Designing a minibinder against a CBM6 domain-containing protein

A single arginine stood out on the target surface, in a site otherwise made largely of polar loop residues and hydrophobic side chains on strands. The target was a CBM6 domain-containing protein from Bacteroidota, and the binder was a helical minibinder of 70 residues. All structures and binding outcomes here were computed from modeled complexes, and none was measured.

Target sequence: MIKQISEWKFVIYYNFLLNFAPASTLPYKGFTGKGFVEINTTKNLKIKFNITIPQDGEYAIDFRYANGNGPINTDNKCAMRSLVVNNQQIGTVVFLQRGQGKWSNWGFSNALIVKLNKGTYPASVILEPVNANMNIRVNQAMLDEVRIVRLK

Starting binder sequence: MSFEEFVEKQEKKAGKKSPELAPKFKKRVKRYLIIYKSGTFSEENIELLMKHVKNLKDQLIKKYEKKQKK

Folding the sequences together gives this model.
């Protein structure tokens, strides 16, 4: 689904349910589309999807997510994943805790900036060893969609 | 106050409690600084990051205080 935000910017949304990972049966609400997926240290360690870029540009990529894991005063505060686009590691996406138990409180991750030409590219969100070495034992979040915004 | 200035303030507070806590805090917060510099954060994200950094400092102090009681 493609949405245009004022001026010359484009906003693109991809729902993770679109053949890339099975939907969660957990009872959380407020997601868009048909559902959301769970990531943790044993589930959905690598989620592959395709992104279609309608014109050459510089893009911001972030994710709509929920994270109600543990008390804020523990090391289990966030989940971390690597974003890979066209076989290149773009950077780390951080899914900060948004309130203990608040698994229906959705927001957006940090954005990663990347230059992309027009085309369709394989992308993935991956749990890599560097993500696990940050004292994040459960490394858990609920993912709703990826957002891609053209900056320039 | 920038996020980096906030982090320095928390490091100083840890060091005031005990000199050994400042380098422990600095080592632990290093990953958050790298993540901050690698991506674009909204105002809400920055507020959440500050909460996480403050909690990290508080946990280090709390753990130190428990050790002193033994």
């Amino acid at each position: 689904m493609i949405k245009q935000i004022s001026e010359w910017k484009f906003v693109i949304y991809y729902n993770f349910l679109l053949n890339f990972a099975p939907a969660s049966t957990l009872p959380y609400k407020g997601f868009t589309g048909k559902g959301f997926v769970e990531i943790n240290t044993t589930k959905n360690l690598k989620i592959k999807f395709n992104i279609t870029i309608p014109q050459d540009g510089e893009y911001a990529i972030d994710f709509r997510y929920a994270n109600g894991n543990g008390p804020i005063n523990t090391d289990n505060k966030c989940a971390m994943r690597s974003l890979v686009v066209n076989n290149q590691q773009i950077g780390t996406v951080v899914f900060l805790q948004r309130g203990q138990g608040k698994w229906s409180n959705w927001g957006f991750s940090n954005a990663l900036i990347v230059k992309l030409n027009k085309g369709t590219y394989p992308a993935s969100v991956i749990l890599e060893p560097v993500n696990a070495n940050m004292n994040i034992r459960v490394n858990q979040a609920m993912l709703d969609e990826v957002r891609i915004v053209r900056l320039k | 106050m920038s996020f980096e200035e906030f982090v320095e303030k928390q490091e100083k507070k840890a060091g005031k409690k005990s000199p050994e806590l400042a380098p422990k805090f600095k080592k632990r917060v290093k990953r958050y600084l790298i993540i901050y510099k690698s991506g674009t954060f909204s105002e809400e994200n920055i507020e959440l990051l500050m909460k996480h950094v403050k909690n990290l400092k508080d946990q280090l102090i709390k753990k130190y205080e428990k050790k002193q009681k033994k």

In the starting model, that arginine, target R98, formed a salt bridge with binder E44. Along the binder's helix 3, L48 and L49 rested on target L96, while K51, H52, N55 and Q59 met the loops around target I72 and Q97. From helix 2, R31 touched target M134, and I35 covered target M80 and V94. In the loop between these helices, binder T40 made a backbone hydrogen bond with target A111. Each step was compared with the working design, the best one so far, and all substitutions were in the binder.

1. With Q59N introduced, the predicted affinity of the binder for the target held steady. In helix 3, glutamine had reached target N73 and T74, whereas asparagine, one methylene shorter, reached only N73. Binder N55 also lost its hydrogen bond to the backbone of target I72. Neither loss appeared costly, and the starting sequence remained the working design.

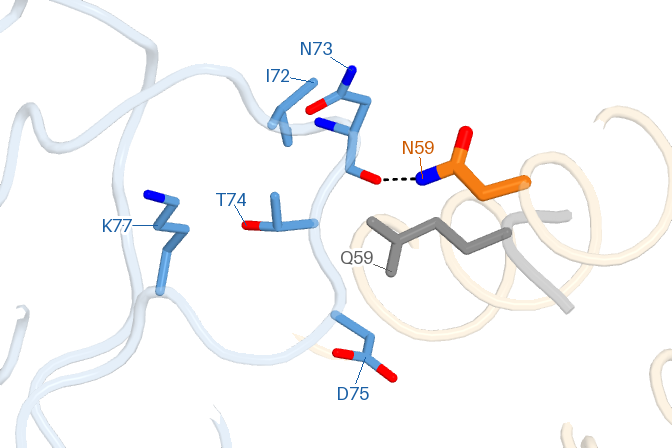
Q59N near target I72, N73 and T74, with the old side chain gray, the new one orange and target residues blue. Here and below, any dashes link polar atoms that lie close in one sampled model; the text follows the consensus of the predictions, so the two can differ.

2. Per the model, K63E probably left recognition of the target intact. Neither lysine nor glutamate made a lasting contact from this position late in helix 3, which may explain why reversing the charge mattered little. The hydrogen bond from binder N55 disappeared again. The substitution was not kept.

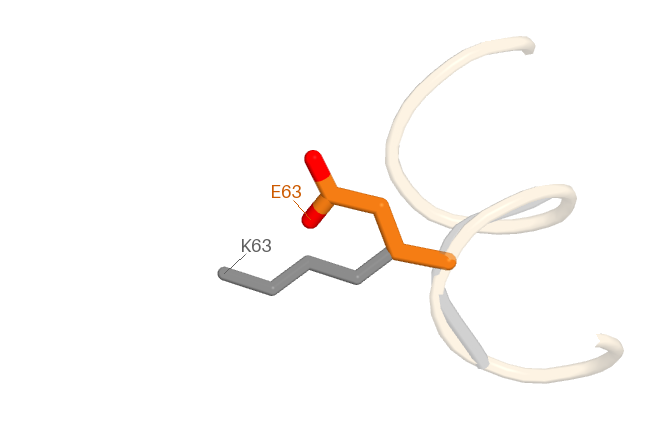
K63E, with the old binder laid onto the new pose and no target residue close enough to draw.

3. The model suggested that E44R+L49E left affinity far lower than before. No reliable pose emerged, so the new contacts could not be read. Arginine put a positive charge where E44 had paired with target R98, and glutamate put a negative one where L49 had covered hydrophobic target L96. Either could have been disruptive, and the pair was rejected.

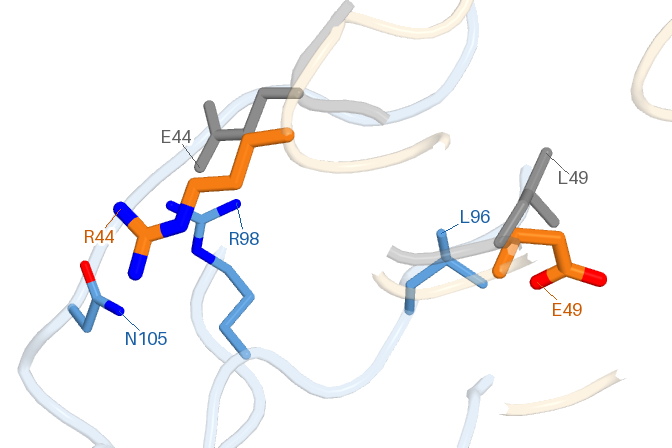
E44R+L49E with target L96, R98 and N105.

4. The S38M variant showed much better predicted binding. Serine, in the loop after helix 2, had only grazed target L112. Methionine lay across target M80, T92 and V94 and formed a backbone hydrogen bond with target N110. Its long, flexible, nonpolar side chain probably covered strand surface that serine had left open. This variant became the working design.

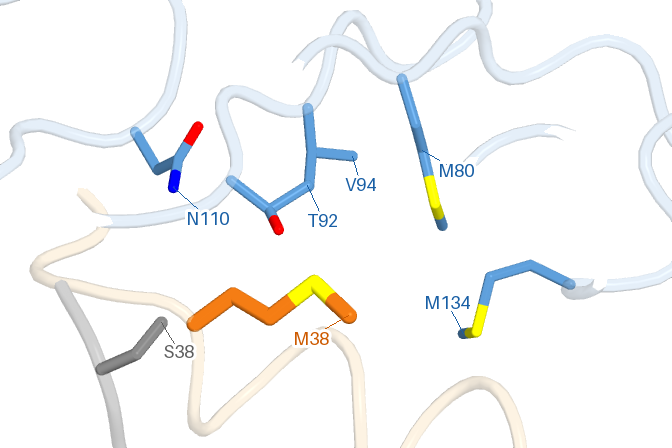
S38M with target M80, T92, V94, N110 and M134.

5. With H52N introduced, computed affinity fell. Histidine in helix 3 had leaned on target I72 and Q97 and hydrogen-bonded to the Q97 backbone, while asparagine retained only the I72 contact. The larger ring seemed better able to span the two loops. New contacts from binder F41 and N45 did not compensate, and H52 stayed.

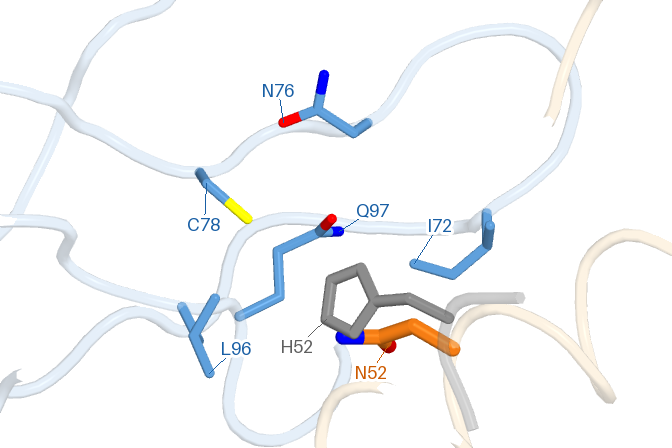
H52N with target I72, N76, C78, L96 and Q97.

6. According to the model, E43F probably impaired recognition severely. Neither residue at this helix 3 position held a steady contact with the target, so local contacts did not explain the result. Binder M38 lost its backbone hydrogen bond to target N110, which hinted at an indirect disturbance of the loop. E43 was retained.

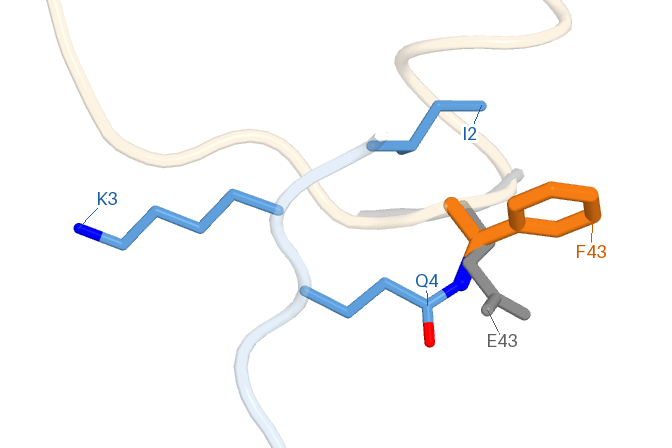
E43F with target I2, K3 and Q4.

7. The model suggested that K51E left affinity about where it was. Lysine in helix 3 had only brushed target I72, and glutamate made no persistent contact. Binder R31 also let go of target M134. The charge at position 51 appeared to matter little, and the working design did not change.

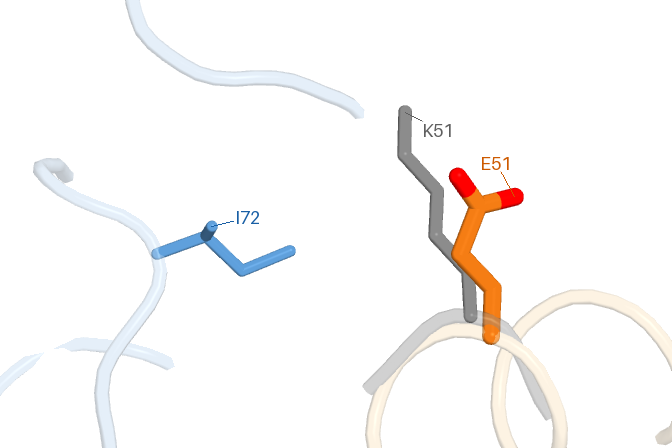
K51E beside target I72.

8. The I35R+S42D variant showed poorer predicted binding. Isoleucine in helix 2 had covered target M80 and V94, but arginine met target C78 instead. Loop position 42 had no stable contact as serine or aspartate. Losing nonpolar cover over the strands was a plausible cause, although the substitutions were not tested separately. Both were dropped.

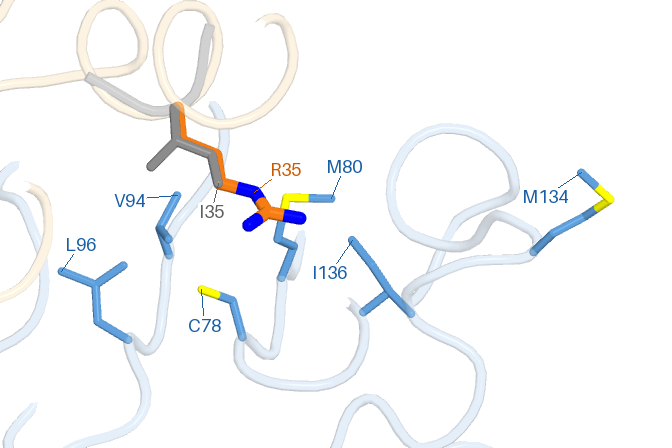
I35R with target C78, M80, V94, L96 and M134.

9. With E44D+L56Y introduced, predicted affinity fell sharply. In helix 3, aspartate failed to keep the salt bridge to target R98, and tyrosine lost leucine's contact with target T74. The pose shifted, and binder M38 parted from target T92, V94 and N110. A shorter acid, a bulkier ring or both could have displaced the binder. Neither was kept.

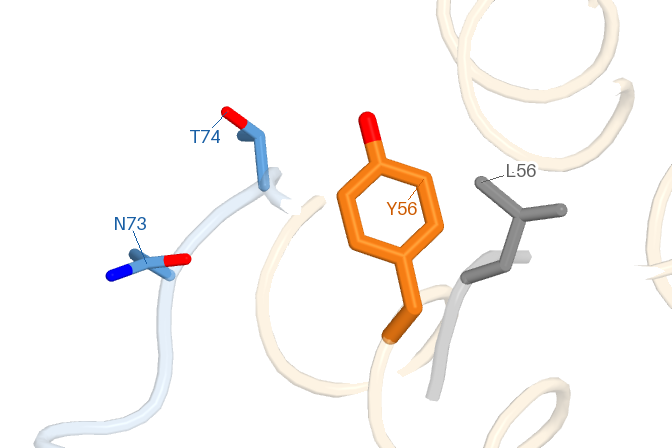
L56Y with target N73 and T74.

10. Per the model, L48Q probably weakened recognition of the target. Leucine in helix 3 had nestled against target L96 and R98, whereas glutamine only skimmed those residues and target Q97. A polar amide was presumably a poorer partner for a leucine and the hydrocarbon stem of an arginine. Binder F41 gained a contact with target V94, but L48 stayed.

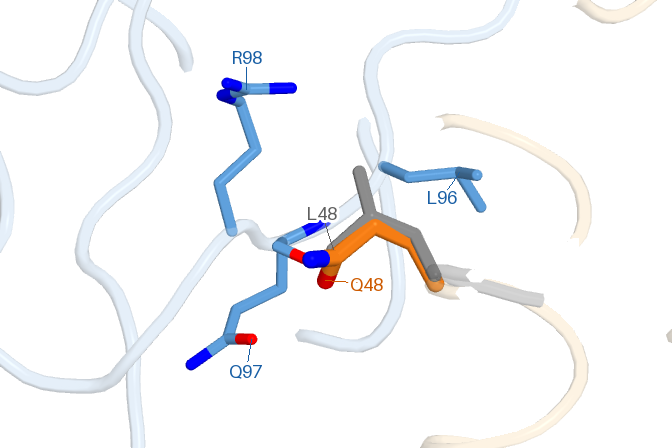
L48Q with target L96, Q97 and R98.

11. The model suggested that I35L+M38Y left affinity lower than before. Leucine preserved the contacts with target M80 and V94. Tyrosine kept target T92, V94 and the backbone bond to N110 but missed M80, and binder F41 gained V94. These modest changes did not clearly explain the decline, though either new shape might have fitted less closely. The pair was discarded.

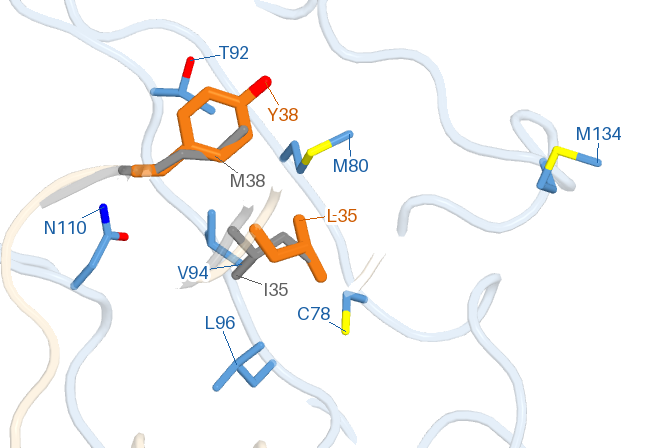
I35L+M38Y with target M80, T92, V94 and N110.

12. The I46V variant showed essentially unchanged predicted binding. Isoleucine in helix 3 had made no regular contact, while the smaller valine touched target I2. This added contact near the target's N terminus brought no evident benefit, so I46 remained.

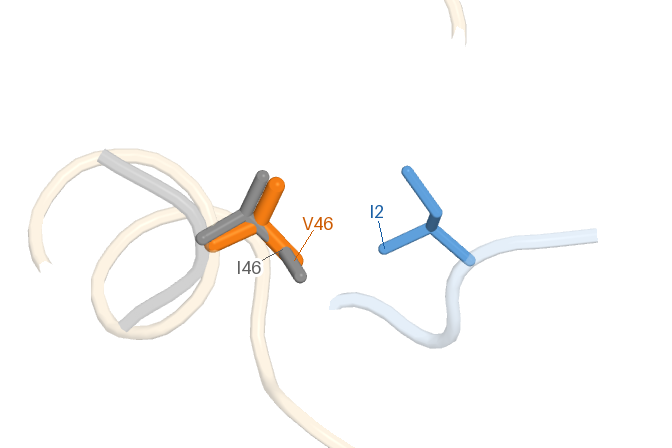
I46V beside target I2.

13. With Q59N introduced again, now alongside M38, predicted affinity rose. Glutamine had only grazed target I72 and N73 in this background, whereas asparagine settled against N73. Elsewhere, binder I34, F41 and N45 gained contacts with target M134, V94 and L96, respectively. Since the same substitution was neutral in step 1, its value may have depended on how M38 seated the binder. N59 joined the working design.

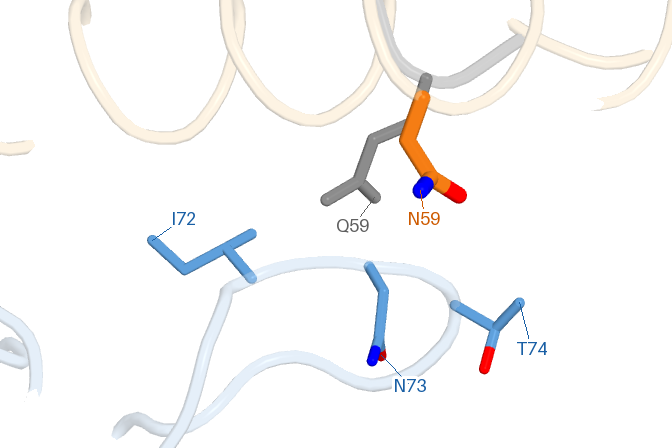
Q59N with target I72, N73 and T74.

14. According to the model, K63Y probably impaired recognition. Lysine near the end of helix 3 had lightly touched target T74, and tyrosine found no steady partner. So small a loss hardly explained the result, especially as glutamate had been tolerated without any contact in step 2. K63 was retained.

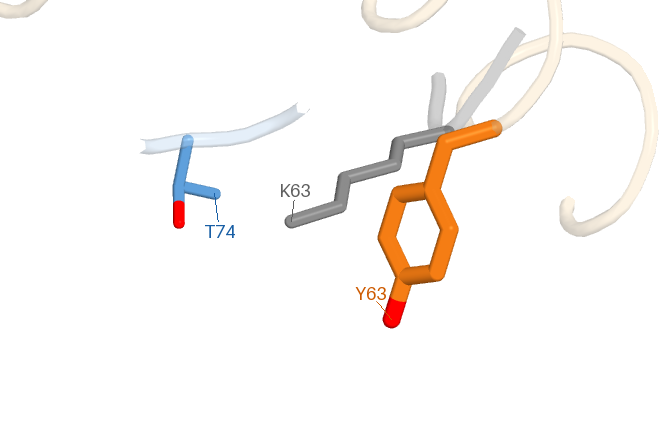
K63Y near target T74.

15. The model suggested that T40I+L49M left affinity higher than before. In the loop, isoleucine kept the backbone hydrogen bond with target A111 and added a nonpolar contact with target I113. Methionine, like leucine, rested on target L96. Binder R28 and Y32 gained hydrogen bonds to the backbones of target N73 and N76, and target I72 exchanged binder N55 for L56. Neither substitution could be credited alone, and both entered the working design.

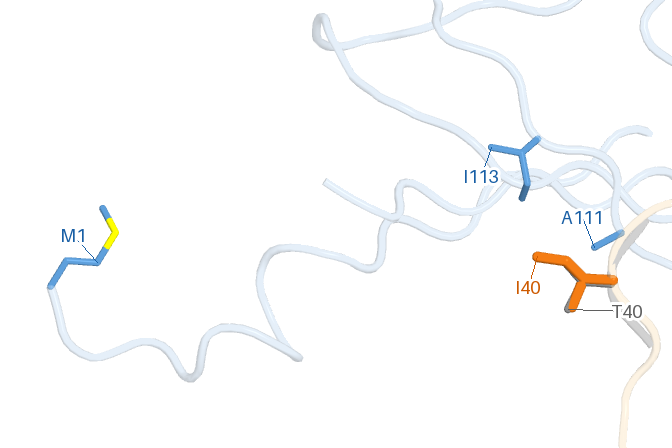
T40I with target M1, A111 and I113.

16. The M38S variant showed much poorer predicted binding. Returning to serine removed the contacts with target T92 and V94 and the backbone bond to N110, leaving only a glancing touch on target L112. This mirrored step 4 and indicated that the later gains could not replace methionine, which stayed.

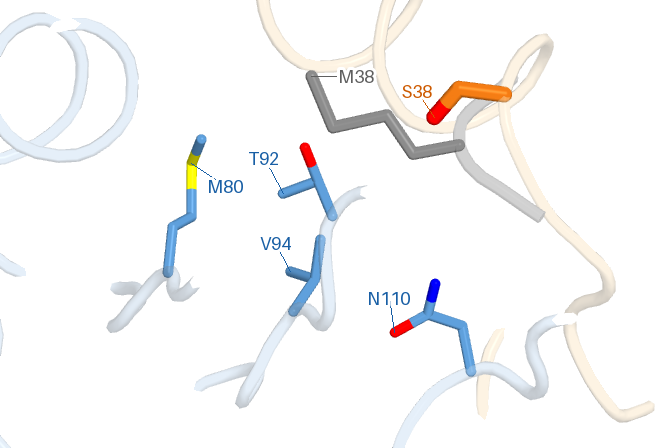
M38S with target M80, T92, V94 and N110.

17. With G39Q+N45Q introduced, computed affinity fell steeply. No dependable pose was found. Loop glycine had lain lightly against target N110, A111 and L112, while N45 in helix 3 had touched target L96 and hydrogen-bonded to the backbone of target F108. Glutamine might have crowded the loop or overshot that bond, but the effects could not be separated. Both were rejected.

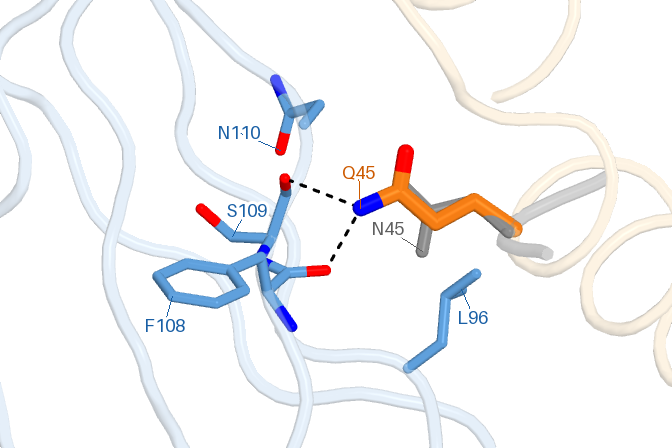
N45Q with target L96, F108, S109 and N110.

18. Per the model, K27R probably left recognition intact. This helix 2 position held no steady target contact before or after, and the substitution conserved its positive charge, so there was little to alter at the interface. The working design kept K27.

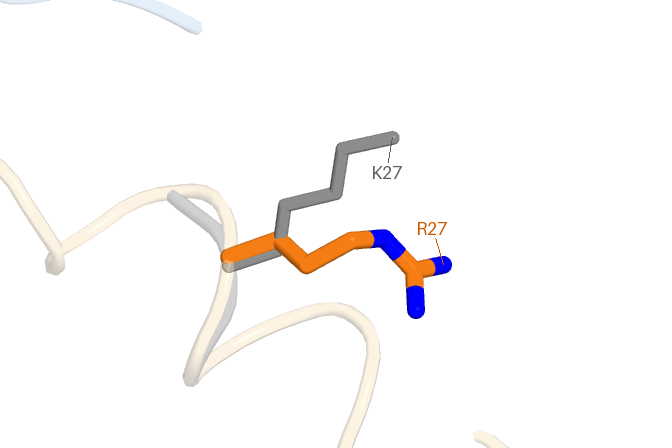
K27R, with no target residue close enough to draw.

19. The model suggested that M38L+M49L left affinity far lower than before. L38 kept target T92 and the backbone bond to N110 but lost V94, while L49 still met target L96. Binder R28 and Y32 lost their hydrogen bonds, N45 left target L96, and N55 regained target I72. Leucine's shorter reach may have mattered at either position. Both methionines were retained.

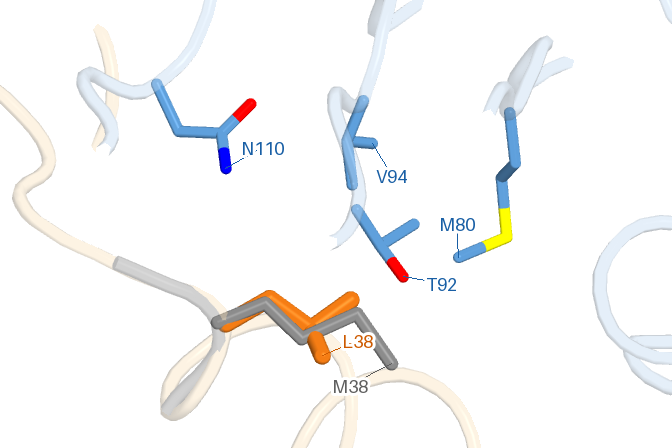
M38L with target M80, T92, V94 and N110.

The best design overall came from step 15. It carried S38M+T40I+L49M+Q59N and was predicted, with a confidently modeled interface, to bind far better than the starting sequence.

Final binder sequence: MSFEEFVEKQEKKAGKKSPELAPKFKKRVKRYLIIYKMGIFSEENIELMMKHVKNLKDNLIKKYEKKQKK

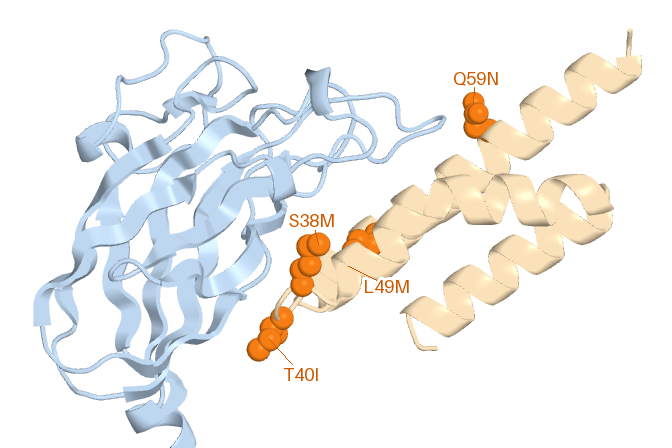
The final complex, with the target pale blue, the binder pale orange and side chains that differ from the start as orange spheres.

For this target, the predictions favored nonpolar cover over the strands, bordered by well-placed hydrogen bonds. The clearest preference was for methionine at binder position 38, lying on target T92 and V94. The best model supported it with I35 on target M80 and V94, I40 on target I113, and F41, L48 and M49 around target L96. I40 and M49 were favored only as a pair.

Among polar contacts, the predictions favored histidine at binder position 52 for target Q97 and, with M38 present, asparagine at 59 for target N73. The best model also retained binder E44 against target R98, N45 against the target F108 backbone, and backbone bonds from binder positions 38 and 40, although none of these interactions was tested in isolation.

The predictions argued against serine at binder position 38, glutamine at 48, asparagine at 52, and the aromatic residues tried at 43 and 63. Paired substitutions also cautioned against placing charge on the hydrophobic patch, shortening or reversing E44, and enlarging G39, N45 or L56. Conservative changes at binder positions 27 and 46, and charge reversals at 51 and 63, offered no predicted gain.